Researcher: The target is 2-amino-4-hydroxy-6-hydroxymethyldihydropteridine pyrophosphokinase from Bacteroidota: MHTAYLGLGSNLGNRKRNMLDAVTLLNEYVGEVVSSSSYYESEPWGFDSPNKFINMCVRVSTPLSPDQLLAATQRVERLLGRTEKSRHGIYEDRIIDIDILLFDDVHVDAPNLTIPHPQMYERDFVMVPLREVLEG

The starting design is a 93-residue minibinder: MSEIERRIERVNRKLEELSEQLAEVERSELTPAEVARLERIGRAYRRQLEELMRIADELEAQGEMEKVDELHQRAMETFVRLAALFHRAAREQ

This is the structural model for those sequences.
Amino acid sequence: MHTAYLGLGSNLGNRKRNMLDAVTLLNEYVGEVVSSSSYYESEPWGFDSPNKFINMCVRVSTPLSPDQLLAATQRVERLLGRTEKSRHGIYEDRIIDIDILLFDDVHVDAPNLTIPHPQMYERDFVMVPLREVLEG
Amino acid sequence: MSEIERRIERVNRKLEELSEQLAEVERSELTPAEVARLERIGRAYRRQLEELMRIADELEAQGEMEKVDELHQRAMETFVRLAALFHRAAREQ
């Protein structure tokens, strides 16, 4: 069993329901969700949107490898995106976005997967909720 | 006290009751009777989550969604505890 830390973000629809739906699906496809953080609200950055983000982190116990975990989180994102219609545009609001922040004490540096997540230390909307679920 | 504030308080009280019931199940062996109890707690939790989501939708229209932030956190924490117990029940069968 491995310990993974996932960052979740949403700025479309009922954001808190999207978070709970995501956590429910992660518990099904990834493994036991062991702890969850408070929500952290932030302004959208890099695009025009009236929708503020809500972010949170979860700690999960999983038998999956890092590559399998990436595939499972992407599946959860698609399942939630498939329950609502997509929009065209340069940037899109997100029903849910799931990032792998940490996986045990492992470092991964692959074209489509970097662990620890490359920008998490620079972002309060990631680090604040992450601290709430870290195991000492 | 407004109608929506009364609904918030009712959900809060019910989640507290469910938390106490979950604590009892967490301390127990998961006999078939305790699994049935867990399932009843799960159904009661779902009813409260649906009401919380309705309250949140109404408050979003008023720009006041922060009034249920604590309840959403409690609902998430309750879900995680429920999930852990259901996983334990599956392993022990």

Where do they meet?

Modeller: All structures and binding effects here are computed, not measured. The site spans the target's helical residues from K16 to N27, its E32 to S36 strand and nearby loops. Binder helix 3 lays M76 and F79 over target L20 and V23, with V80 against the strand. Helix 2 meets target N14, R17 and L20.

Researcher: What does H87->Y do in binder helix 3?

Modeller: It is predicted to weaken binding greatly. Histidine hydrogen-bonds to target N27 and rests against E32. Tyrosine may be unable to reproduce that arrangement, but the variant has no reliable placement on the target, so the cause is uncertain.

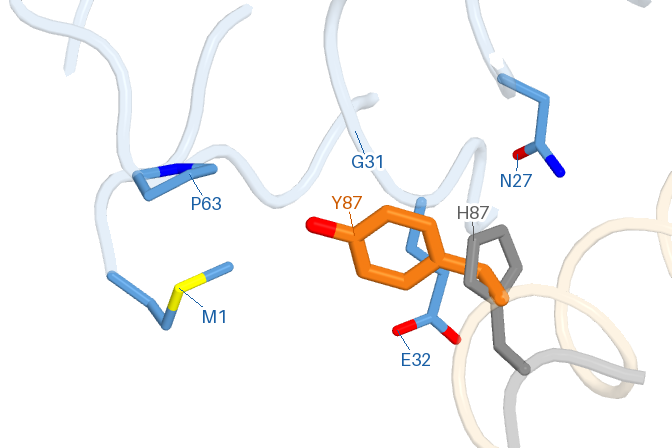
H87->Y beside target N27, G31 and E32, with the old side chain gray, the new one orange and target residues blue. These views use one predicted model apiece and draw its polar contacts as dashes; some don't hold up in repeat predictions, and the text doesn't count them.

Researcher: And D57->T, in helix 2?

Modeller: Predicted binding is much weaker. Aspartate hydrogen-bonds to target N14, and neutral, branched threonine may be a poor substitute. The complex is too uncertain to show new contacts.

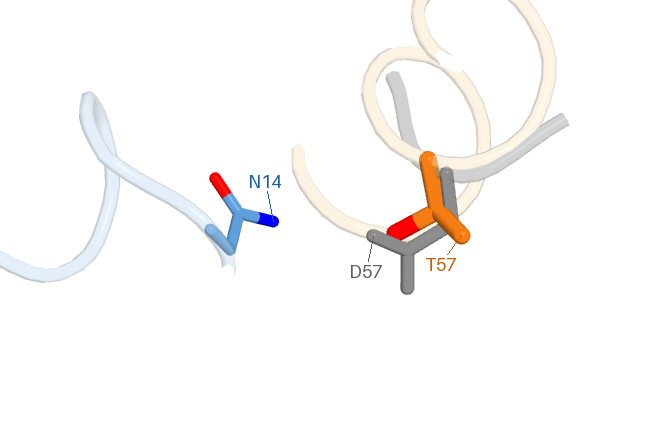
D57->T near target N14, with the variant laid onto the earlier design's pose.

Researcher: What about L49->A, in the same helix?

Modeller: This too is predicted to weaken binding sharply. Leucine lies against target L20, and alanine removes most of that hydrophobic side chain, though no dependable bound structure confirms this explanation.

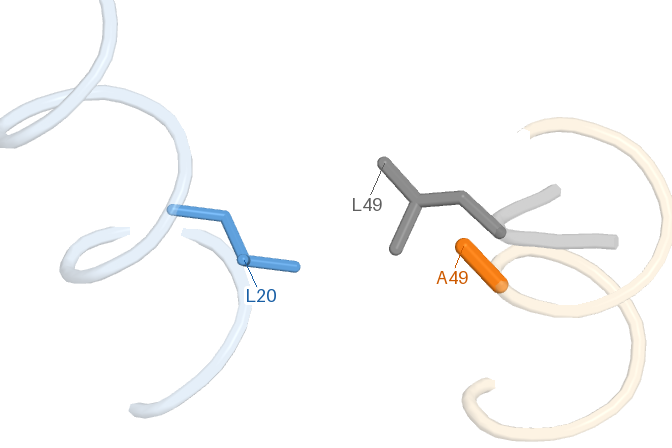
L49->A beside target L20.

Researcher: How does A84->R fare in helix 3?

Modeller: It is predicted to strengthen binding, and this variant becomes the working design. Alanine only grazes target E32, whereas arginine rests against V34. Its longer side chain probably helps by reaching the strand.

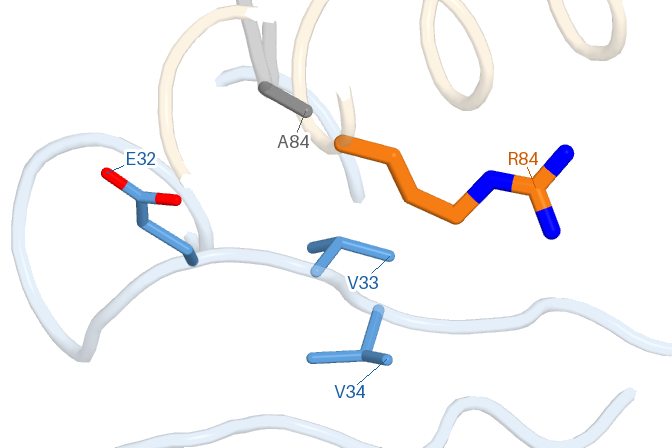
A84->R beside target E32, V33 and V34.

Researcher: What happens with L49->F on that design?

Modeller: Binding is expected to weaken greatly. A rigid ring may not fit where leucine meets target L20, but the variant cannot be placed with confidence.

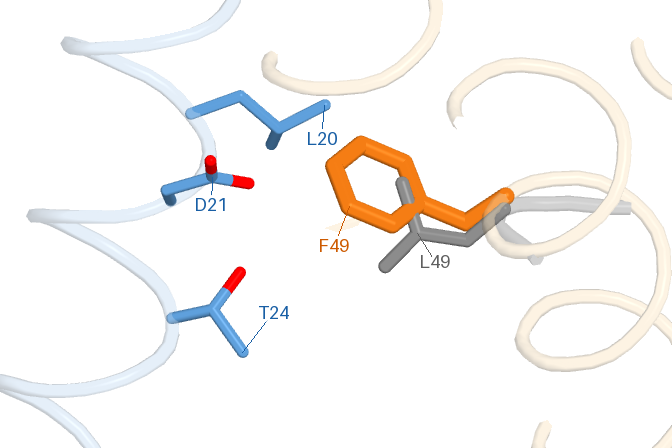
L49->F near target L20, D21 and T24, with the variant laid onto the earlier design's pose.

Researcher: And V68->T, in helix 3?

Modeller: That is predicted to strengthen binding greatly, and it joins the working design. Valine has no lasting target contact, while threonine brushes target N14, whose amide may suit a hydroxyl. Elsewhere, binder A56 meets target R17, binder R84 hydrogen-bonds to the backbone of target V34, and binder L49 loses its packing against target L20. The gain may therefore involve a wider resettling of the interface.

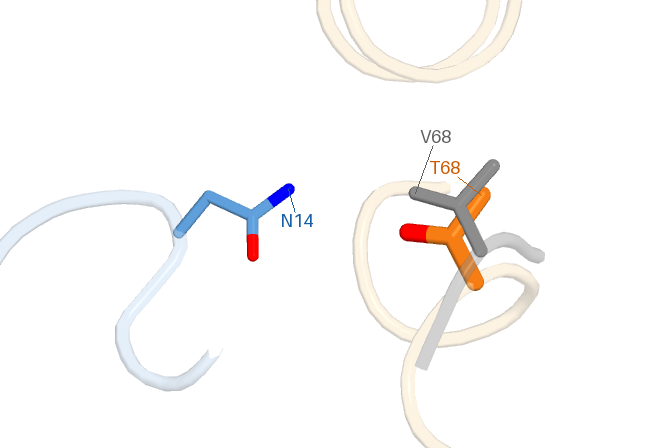
V68->T beside target N14.

Researcher: What does H87->R do?

Modeller: Predicted binding weakens sharply. Histidine's hydrogen bond to target N27 gives way to one with that residue's backbone, and arginine lies along target G31 and E32. Binder M53 also gains contact with target R17. These contacts don't explain the loss.

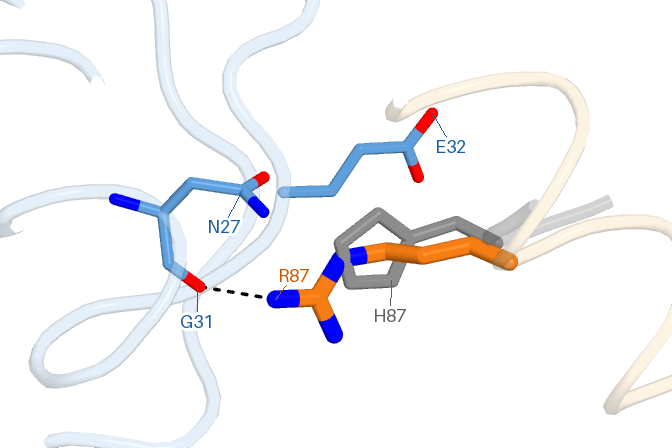
H87->R beside target N27, G31 and E32.

Researcher: How about Q73->V, in helix 3?

Modeller: Predicted binding is essentially unchanged, so Q73 stays. Glutamine hydrogen-bonds to target K16 and leans on Y39. Valine sits against both, suggesting that nonpolar contact can stand in for the bond.

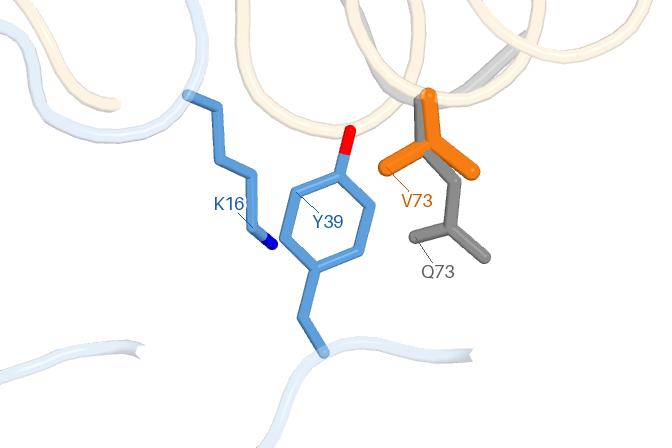
Q73->V beside target K16 and Y39.

Researcher: And Q73->W?

Modeller: It is predicted to weaken binding. Tryptophan meets target S38 and Y39 but leaves K16. Since valine manages without the hydrogen bond, the likelier cost is the added bulk or losing K16 contact altogether.

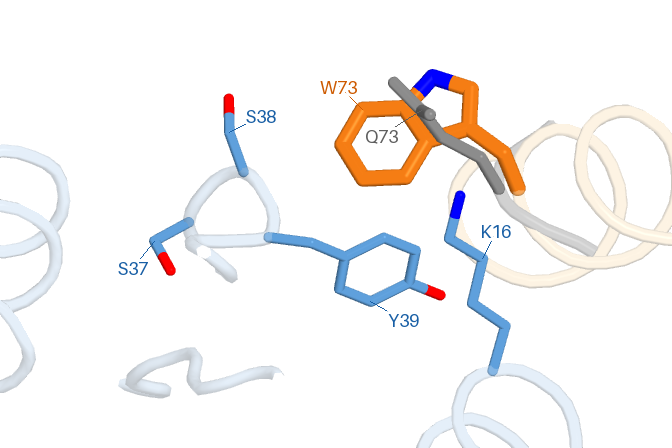
Q73->W beside target K16, S38 and Y39.

Researcher: What comes of A83->G, further along that helix?

Modeller: Weaker binding is predicted. Alanine lightly touches target N27, while glycine makes no lasting contact and may loosen the helix. Binder A56 and D57 lose interactions with target R17, as does binder M65 with target G13. Binder L49, M53 and D69 gain contacts, apparently without compensating.

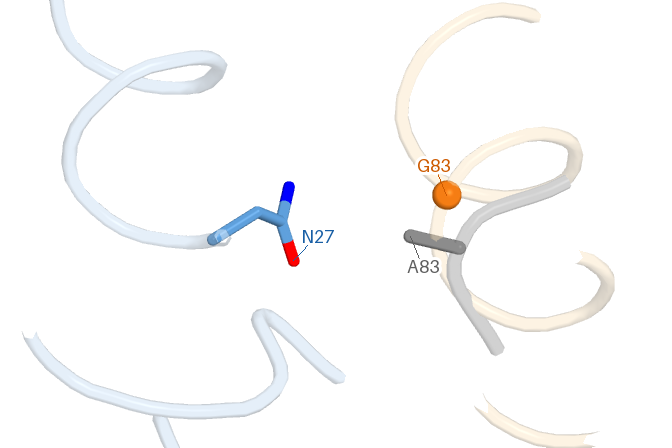
A83->G beside target N27.

Researcher: What about M53->N, in helix 2?

Modeller: This change is predicted to strengthen binding and enters the working design. Both side chains only skim target R17, so the contacts offer no clear reason. A small polar residue may better suit that charged neighbourhood.

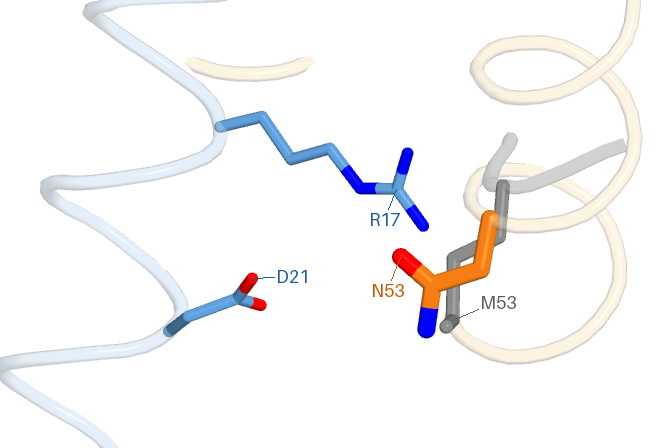
M53->N beside target R17 and D21.

Researcher: And F79->S, in helix 3?

Modeller: Modelled binding becomes far weaker. Phenylalanine covers target V23, T24 and N27, whereas serine scarcely reaches L20 and T24. Binder A83 gains contact with target N27, and binder A56 loses target R17. Removing the ring's broad hydrophobic surface is probably the main cost.

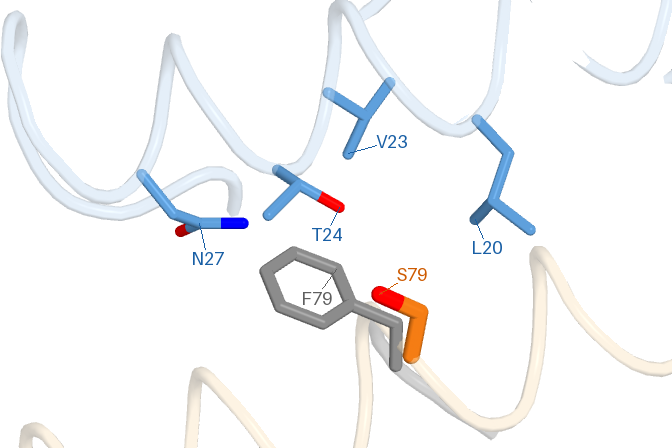
F79->S beside target L20, V23, T24 and N27.

Researcher: How does L49->E fare?

Modeller: It leaves predicted binding about level and isn't carried forward. Leucine now only grazes target L20, and glutamate sits near the similarly charged target D21 without evident penalty. Alanine and phenylalanine belong to earlier backgrounds where L49 lies against L20, so the position may matter less once that contact fades.

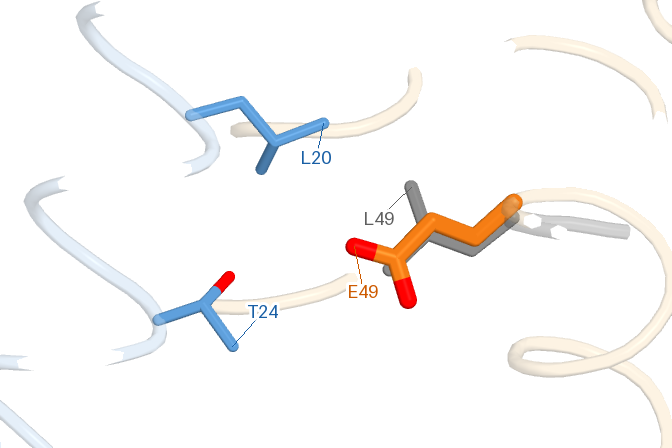
L49->E beside target L20 and T24.

Researcher: What about H87->F?

Modeller: Predicted binding holds steady, and H87 stays. Histidine here rests on target E32 without its earlier bond to N27. Phenylalanine meets target E32, V34 and S61, while binder E60 gains a hydrogen bond to target N14. There may now be less to lose by replacing histidine, but the differing backgrounds prevent a clean comparison with tyrosine or arginine.

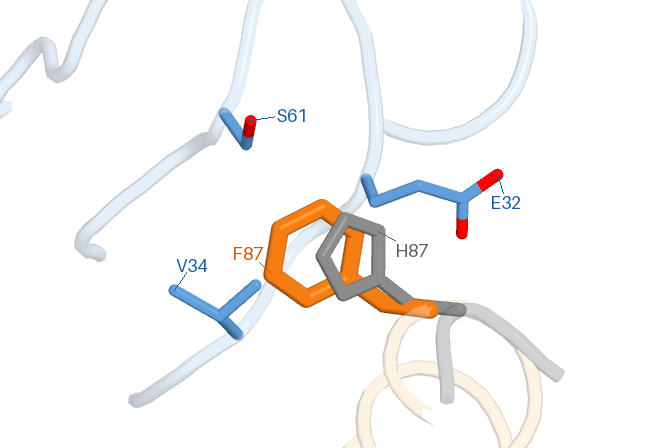
H87->F beside target E32, V34 and S61.

Researcher: What does V80->E do in helix 3?

Modeller: It is predicted to weaken binding greatly. Valine nestles against target V33, whereas glutamate hydrogen-bonds to S36. That bond probably cannot repay the lost hydrophobic contact and the cost of drawing a charge out of water.

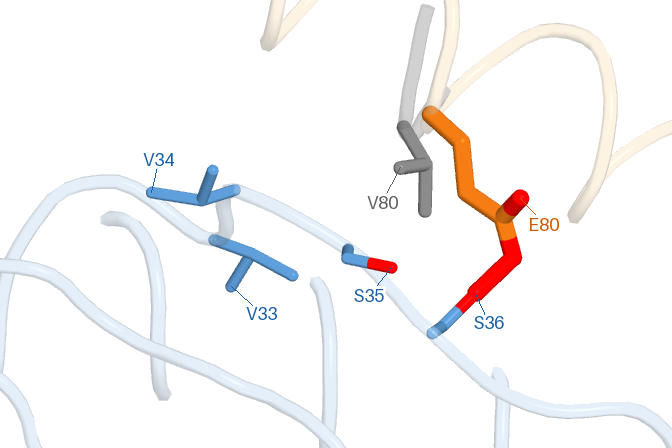
V80->E beside target V33 to S36.

Researcher: And V80->I?

Modeller: Little difference in binding is expected, so V80 stays. Both residues rest against target V33, consistent with a spot that accepts either branched hydrophobic side chain.

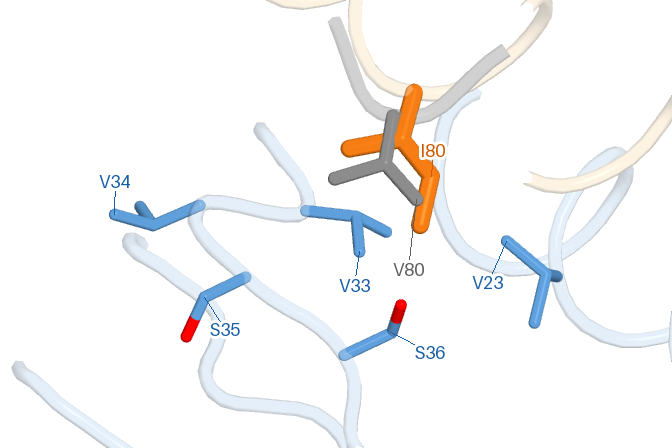
V80->I beside target V23 and V33 to S36.

Researcher: Which design ranks best overall?

Modeller: The one carrying A84->R, V68->T and M53->N, predicted to bind far more strongly than the start: MSEIERRIERVNRKLEELSEQLAEVERSELTPAEVARLERIGRAYRRQLEELNRIADELEAQGEMEKTDELHQRAMETFVRLARLFHRAAREQ

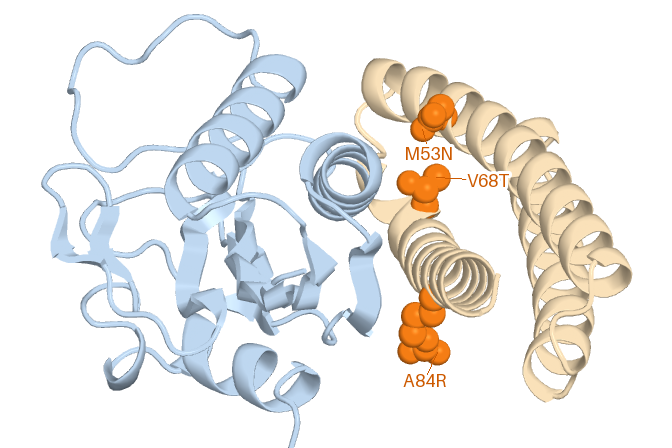
The whole final complex, with the target pale blue, the binder pale orange and the side chains changed from the start as orange spheres.

Researcher: So what does this target want from a binder?

Modeller: The predictions favor a hydrophobic centre on helix 3, with a large side chain like F79 over target V23, T24 and N27, and valine or isoleucine at binder position 80 against target V33. Binder M76 covers target M19, L20, V23 and M56, though no variant tests it.

Around that centre, they favor polar residues. In the best design, binder T68 hydrogen-bonds to target N14, while binder D57 and E60 form salt bridges with target R17, with binder N53 nearby. The binder's long R84 reaches target V34, and glutamine or valine at position 73 meets target K16 and Y39. At position 87, histidine or phenylalanine can lie against target E32.

The predictions disfavor serine at binder position 79, glutamate at 80, glycine at 83, tryptophan at 73, threonine at 57, and tyrosine or arginine at 87. They also favor keeping binder L49 as long as it lies against target L20, so each change needs judging in the design that carries it.